# Minibinder substitutions against a bacterial nucleotidyl transferase domain

The binder covers a mixed surface of helices, strands and loops on its target, a bacterial polymerase nucleotidyl transferase domain-containing protein. Basic side chains project from the helices, aspartates sit on and near the strands, and aromatic and aliphatic residues offer places to pack. The starting design meets this surface mainly through its helices 3 and 4.

Target sequence: MIAPETIDAVAKVIAENFHPEKIVLFGSYATGTATPESDLDFLVVMKTDQPRNKRSVPIRLMFNPAPCAMDILVYTPDEVKKWNGATNHIVTEAFLDGRVLYDHRQ

Starting binder: PSVKDLVKMTPKEFQKALKTMSDEEWDELFDILEKEAEKSPEGVMAWNAATRASSGKNLSDRNLKLIQRVLAEWLRKNQ

Structure prediction before any mutation:
Amino acid sequence: MIAPETIDAVAKVIAENFHPEKIVLFGSYATGTATPESDLDFLVVMKTDQPRNKRSVPIRLMFNPAPCAMDILVYTPDEVKKWNGATNHIVTEAFLDGRVLYDHRQ
Amino acid sequence: PSVKDLVKMTPKEFQKALKTMSDEEWDELFDILEKEAEKSPEGVMAWNAATRASSGKNLSDRNLKLIQRVLAEWLRKNQ
Repeated sequence: MIAPETIDAVAKVIAENFHPEKIVLFGSYATGTATPESDLDFLVVMKTDQPRNKRSVPIRLMFNPAPCAMDILVYTPDEVKKWNGATNHIVTEAFLDGRVLYDHRQ
Repeated sequence: PSVKDLVKMTPKEFQKALKTMSDEEWDELFDILEKEAEKSPEGVMAWNAATRASSGKNLSDRNLKLIQRVLAEWLRKNQ
């Protein structure tokens, strides 16, 4: 199981280097159902011109080697606005059941 | 590979294709899956799976077949 301190440290590194609007922990670690086999799931909300398949690459390179198995999903603010509230969408799940680790407005 | 090619692949072939697809092929895939996500929960699930694959994650055979099923349905509707 990944320690809360490690989760916070990952979010801090991302925030300091990429200046996103938000970082949201979601998935099993956010809902309290994680097992030792579970990945950490982060949704990073930031503006980007990168194709969807390349967005997470610069962030993943900050963690080579990674401290643990991580999914890093990057959505733009416009995509969050479009999809938040859509049934079963990963954005909707992140904002309903997730925990905001970083918000640039705060 | 074209969408017709992706649908006909085995899951193993599709997993390999996802690792070597060009930016243009990814854009086409996401464009289709975004439209299907607007129409159904299954389309949303396929979109979610493709998003994880685009970040470098290997997909289960179940999720690979899910994407293929959604693409096949799109092809049927858009012939």

All structures and binding effects here are computed predictions rather than bench measurements. Each variant is built on the current lead, initially the starting design, and substitutions always refer to the binder.

## 1. S55A

Binder S55, on helix 4, makes a backbone hydrogen bond with target R60. Carrying S55A, the design probably binds about as well as the current lead, so serine stays. Alanine keeps the bond, which apparently needs no hydroxyl.

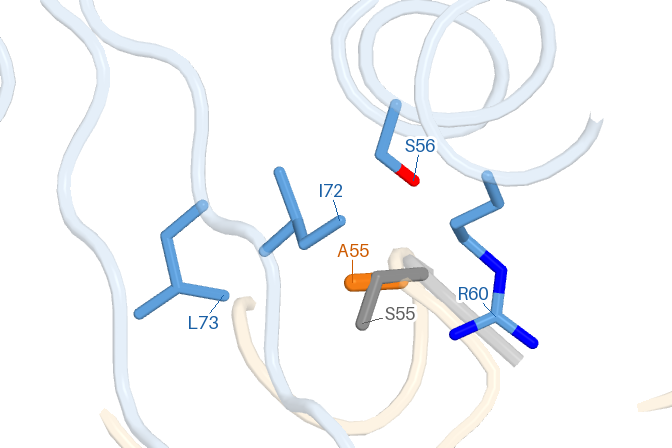
S55A beside target S56, R60, I72 and L73, with the old side chain gray, the new one orange and target residues blue. In every panel, a dashed line is a polar contact in that particular model; a bond that most other predictions lack is treated as absent in the text.

## 2. E34W, E38Q and S55Q

On helix 3, E34 pairs with target R52 and K82, E38 pairs with K82, and both lie against target W83. Binder S55 bonds to target R60. Incorporating these substitutions is predicted to reduce affinity, and they are dropped. No reliable binding arrangement emerges. Removing two acids from a basic patch may be responsible, though the effects cannot be separated.

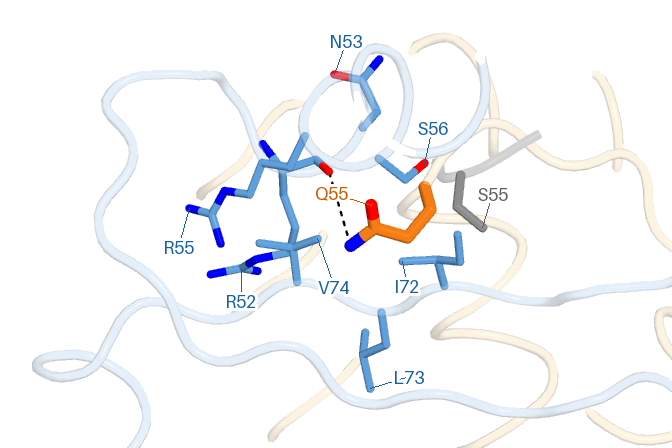
S55Q near target R52, N53, S56 and L73.

## 3. E34Y

This time only E34 changes, where it meets target R52, K82 and W83. The computed comparison with the current lead comes out worse, so glutamate stays. The variant cannot be placed with confidence. Both aromatic replacements remove a negative charge, which this site plausibly prefers.

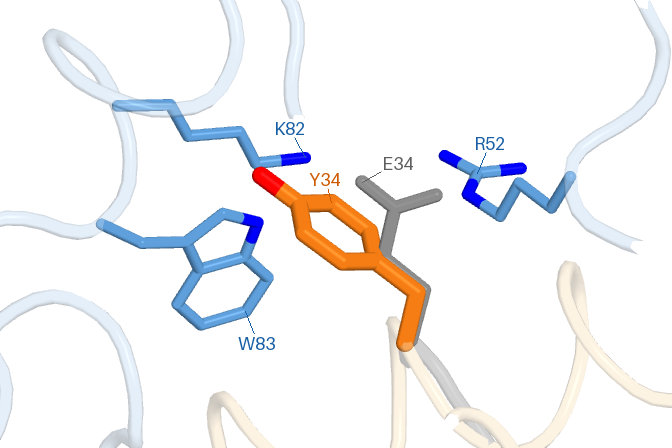
E34Y laid onto the earlier design's pose, beside target R52, K82 and W83.

## 4. W47F

W47, on helix 4, rests against target R52 and H89 and hydrogen-bonds to target Y75. With W47F, predicted binding improves greatly, and this variant becomes the current lead. Phenylalanine contacts target R52 and W83 and gives up the hydrogen bond. The larger indole may have crowded the interface.

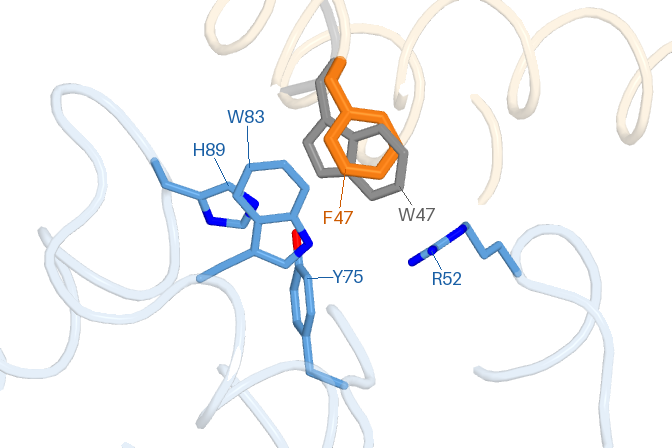
W47F among target R52, Y75, W83 and H89.

## 5. F30L, F47S and R52H

F30 on helix 3 and F47 both touch target R52, and F47 also meets target W83. The binder's own R52, on helix 4, forms salt bridges with target D41 and D71 and lies against L73 and I90. In the predictions, this variant performs better than the current lead and replaces it.

L30 still touches target R52, while S47 has no stable partner. Binder H52 hydrogen-bonds to target D71 and contacts I90. Binder D27 and D31 gain salt bridges to target R52, with D27 adding a backbone hydrogen bond, while binder E34 loses its bridge to target K82. Smaller side chains at 30 and 47 may let the acids approach the target arginine, but no substitution is isolated here.

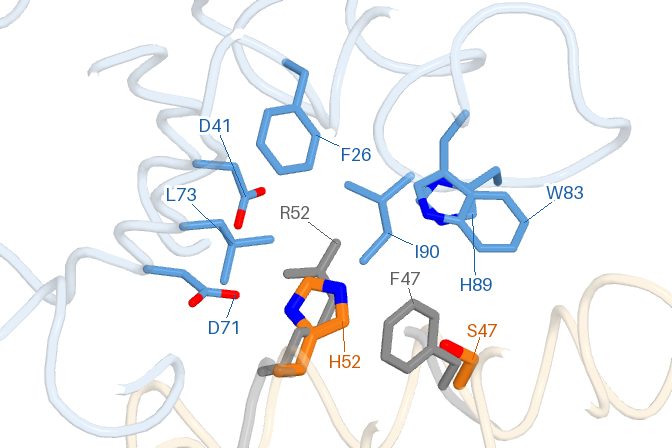
R52H and F47S with target D41, D71, W83, H89 and I90.

## 6. N48V

N48, on helix 4, hydrogen-bonds to the backbone of target N88 and I90 and leans on I90. If N48V is made, binding is likely to be poorer, so asparagine stays. Valine touches target H89 and I90, while binder T51 and H52 lose contact with I90. Packing gained elsewhere apparently cannot replace the amide's hydrogen bonds.

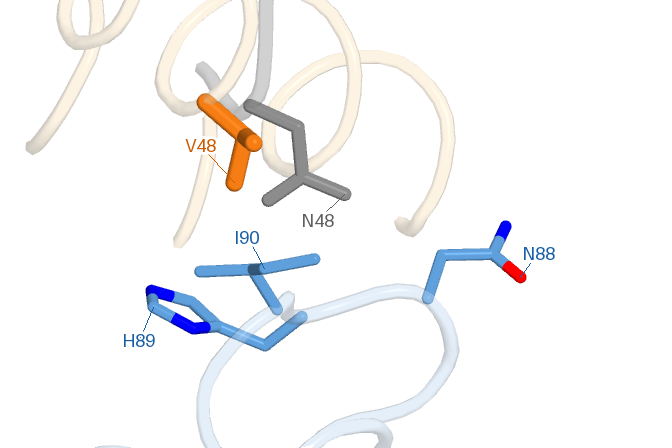
N48V beside target N88, H89 and I90.

## 7. E38L, N48Y and S54H

Binder E38 engages target K82 and W83, binder N48 bonds to the target's loop backbone, and S54 on helix 4 touches target N53. With all three replaced, the design is probably a far weaker binder than the current lead, which stands. No dependable complex is found. Lost polar bonds and added bulk could both contribute.

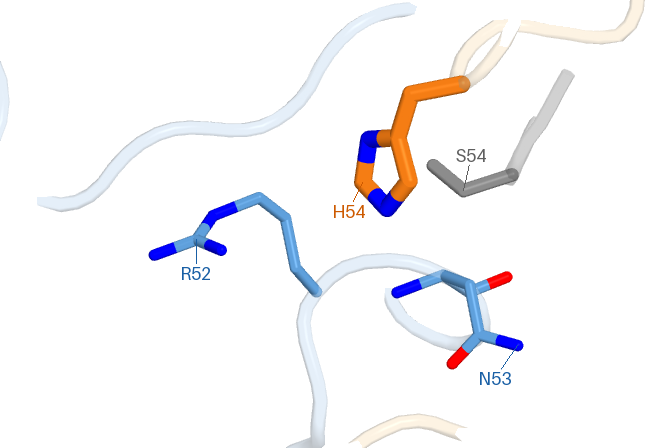
S54H beside target R52 and N53.

## 8. H52R

Binder H52 hydrogen-bonds to target D71 and touches I90. Incorporating H52R is expected to boost affinity, and the variant becomes the current lead. Arginine restores the salt bridges to target D41 and D71 and rests against F26. Its reach and positive charge likely suit the paired acids. This suggests that variant 5 gained from F30L and F47S taken together, despite the histidine.

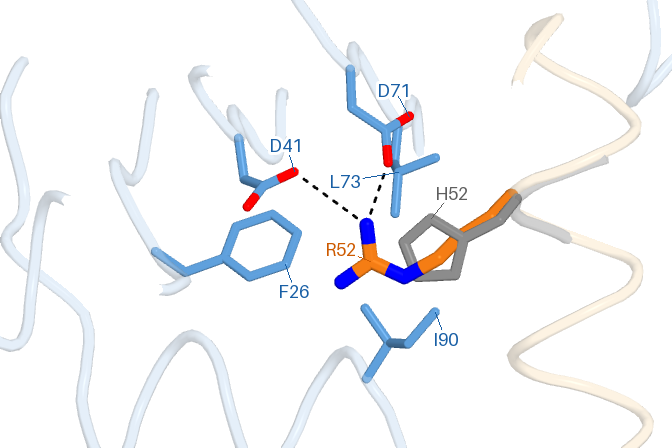
H52R among target F26, D41, D71, L73 and I90.

## 9. W26Q

W26, on helix 3, lies against target N53. With W26Q, modelled binding deteriorates sharply, and the current lead is kept. Glutamine still touches N53 and adds a hydrogen bond, while binder D23 loses contact with target P51. The new bond seems a poor exchange for a broad ring surface.

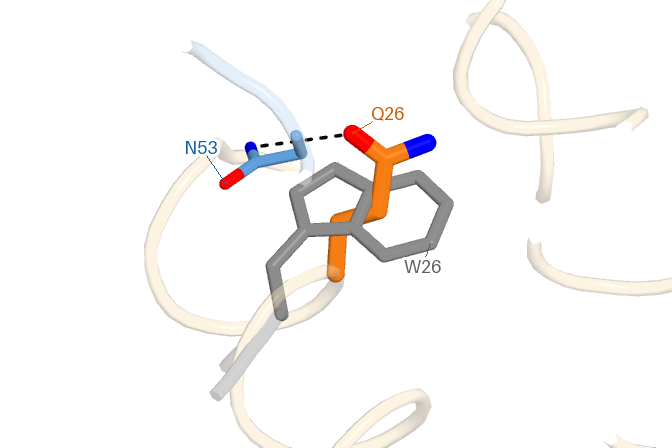
W26Q beside target N53.

## 10. D23H, A37K and S55T

On helix 3, D23 touches target P51, hydrogen-bonds to N53 and pairs with K54, while binder A37 meets target W83. Binder S55 now bonds to target D71 as well as R60. The variant is computed to perform far worse than the current lead and is set aside. Its placement is uncertain. Removing an acid and adding a lysine near basic target residues could be unfavorable, although threonine may also contribute.

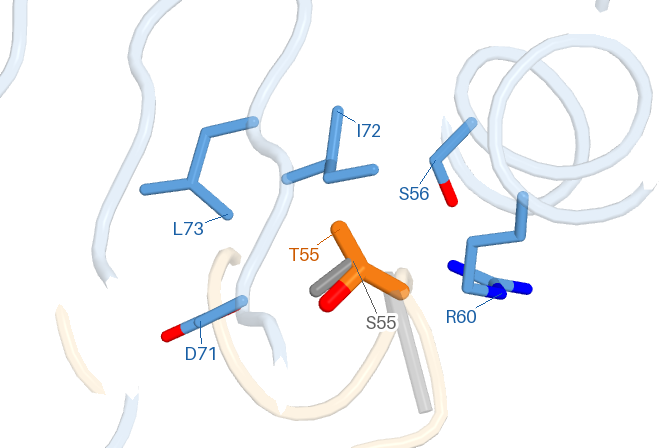
S55T laid onto the earlier design's pose, near target S56, R60 and D71.

## 11. V44A

V44, on helix 4, sits against target N88 and H89. If it becomes alanine, binding is likely to be much poorer, so valine stays. Alanine reaches only N88, and binder A37, E38 and S55 lose links to target W83, K82 and D71, respectively. Valine's branched side chain may help seat the whole binder.

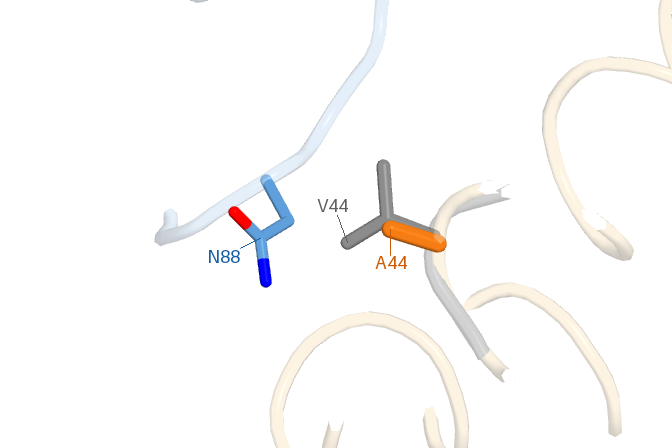
V44A beside target N88, with the old binder laid onto the new pose.

## 12. N48M

Binder N48 bonds to the backbone of target N88 and I90 and now touches both H89 and I90. Carrying N48M, the design probably binds far more weakly than the current lead and is discarded. No convincing docked structure results. Methionine lacks the amide that appears to hold this loop.

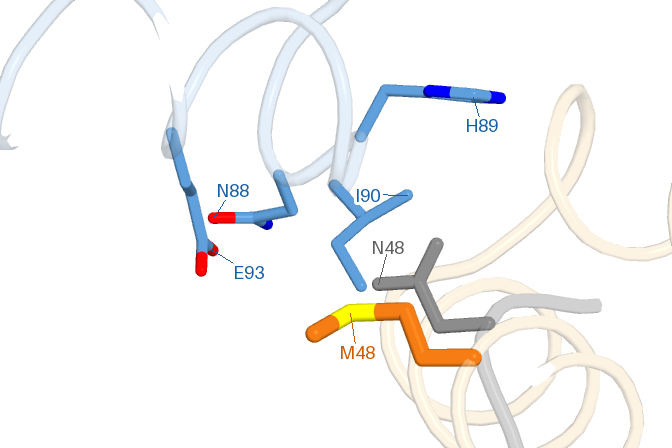
N48M near target N88, H89, I90 and E93.

## 13. S54Y

Binder S54 rests against target N53. Introducing tyrosine is predicted to reduce affinity greatly, so serine stays. The model cannot settle on a bound arrangement. As with histidine in variant 7, a ring may be too large for this spot.

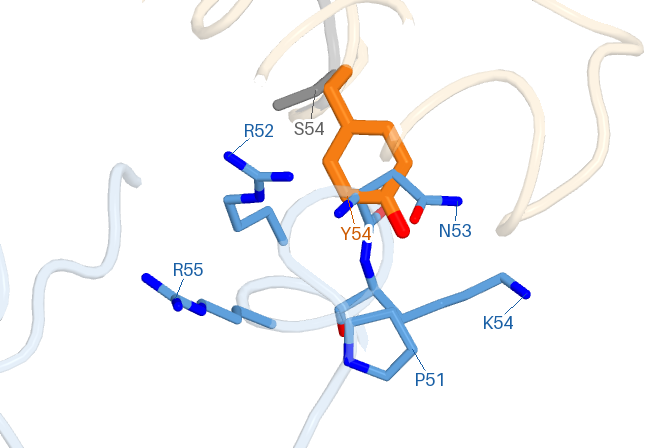
S54Y laid onto the earlier design's pose, beside target P51 through R55.

## 14. V44S

Serine replaces V44, which contacts target N88 and H89. The prediction against the current lead is far worse, and valine is retained. Serine touches N88 and bonds to its backbone. Binder E34 and A37 gain contacts with that loop, but A37 and E38 leave target W83 and the bridge to target K82 breaks. As with alanine, losing nonpolar bulk seems to shift the binder.

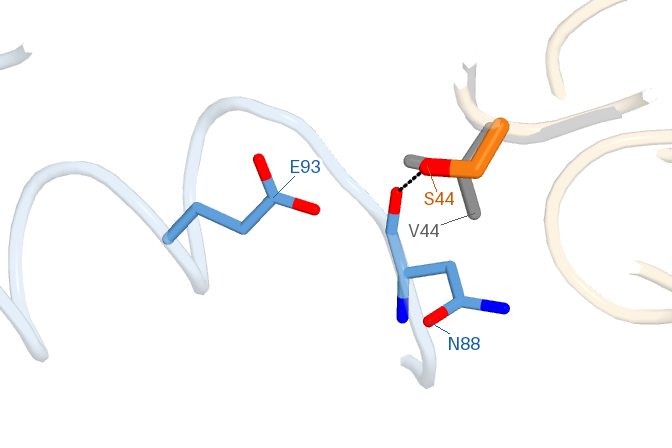
V44S near target N88 and E93, with the old binder laid onto the new pose.

## 15. D27I

D27, on helix 3, holds target R52 through a salt bridge and a backbone hydrogen bond. With D27I, computed binding falls steeply, and aspartate stays. Isoleucine touches target P51 instead, and binder L30 picks up a backbone bond to target R52. The missing charge is the likely cost.

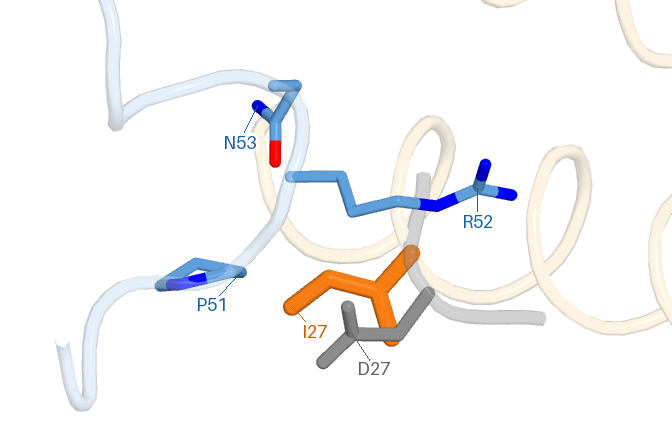
D27I beside target P51, R52 and N53.

## 16. W26F, R52K and S55V

Binder W26 touches target N53, binder R52 engages target F26, D41 and D71, and binder S55 bonds to target R60 and D71. The variant is predicted to perform far worse than the current lead and is not kept. Phenylalanine only grazes N53, while lysine and valine lie against target I90 and L73, respectively, without the former polar bonds. Any of these losses could matter.

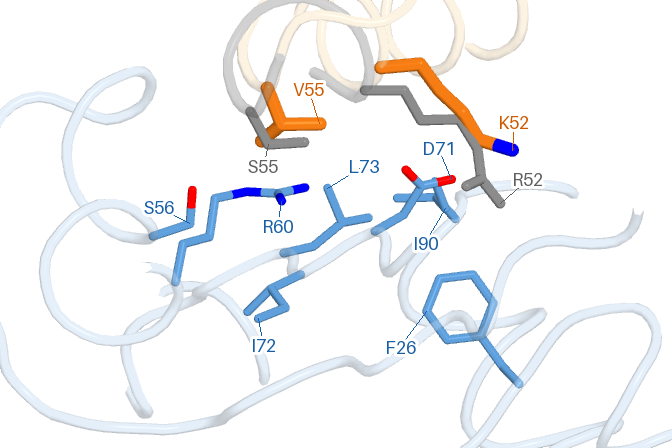
S55V and R52K with target F26, R60, D71, L73 and I90.

## 17. N48L

Leucine replaces N48, the binder's link to the backbone of target N88 and I90. With this substitution, binding is likely to be much poorer, so the current lead stands. Leucine touches only I90, and binder A37, E38 and V44 lose links to target W83, K82 and H89. Similar size without hydrogen bonding appears insufficient.

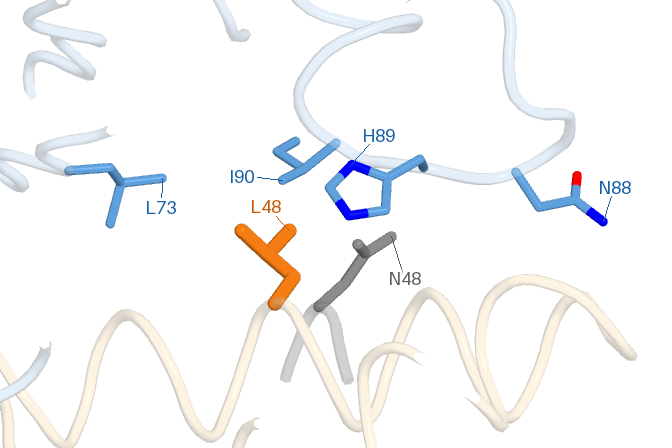
N48L among target L73, N88, H89 and I90.

## 18. M45A

M45, on helix 4, just brushes target N88. Carrying M45A, the design probably binds much like the current lead, and methionine stays. Alanine makes no lasting target contact, suggesting that this position is peripheral.

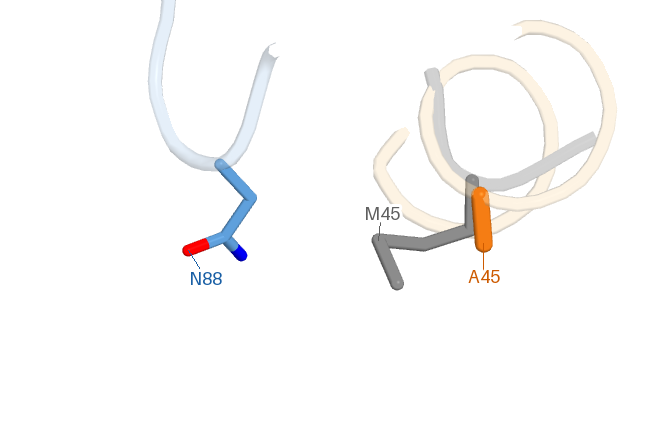
M45A beside target N88.

## What this target wants from a binder

The best design is variant 8, which differs from the start by F30L and W47S. It is predicted to bind far better than the starting design, with a confidently modelled interface.

Final binder: PSVKDLVKMTPKEFQKALKTMSDEEWDELLDILEKEAEKSPEGVMASNAATRASSGKNLSDRNLKLIQRVLAEWLRKNQ

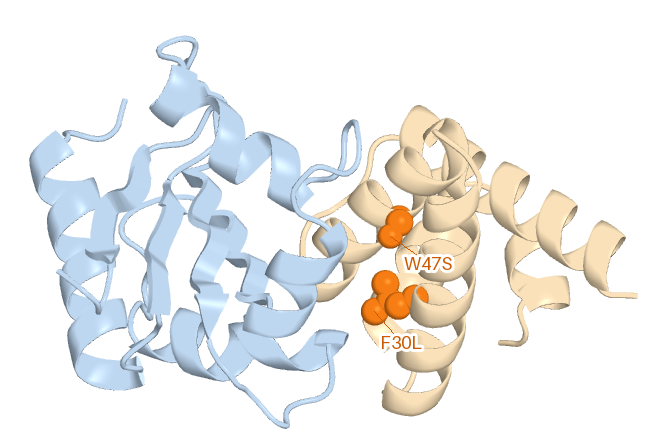
The final complex, with the target pale blue, the binder pale orange and the side chains changed by F30L and W47S as orange spheres.

On helix 3, the predictions favor acids facing the target's basic residues: binder D27, D31 and E34 around target R52, D23 at target K54, and E38 at target K82. Of these, only D27 and E34 are tested alone. The predictions also favor a broad tryptophan at binder position 26 against target N53.

On helix 4, they favor valine at 44 against the target loop, asparagine at 48 to bond with that loop's backbone, and arginine at 52 to bridge target D41 and D71. Position 47 does better with something smaller than tryptophan, best as serine alongside leucine at 30. Position 54 probably needs to stay small, while alanine appears tolerated at 45 and, in the starting design, at 55.

The changes to avoid, by these predictions, are removing the helix 3 acids, shrinking binder W26 or V44, replacing the N48 amide with a hydrophobic group, and placing a ring at 54.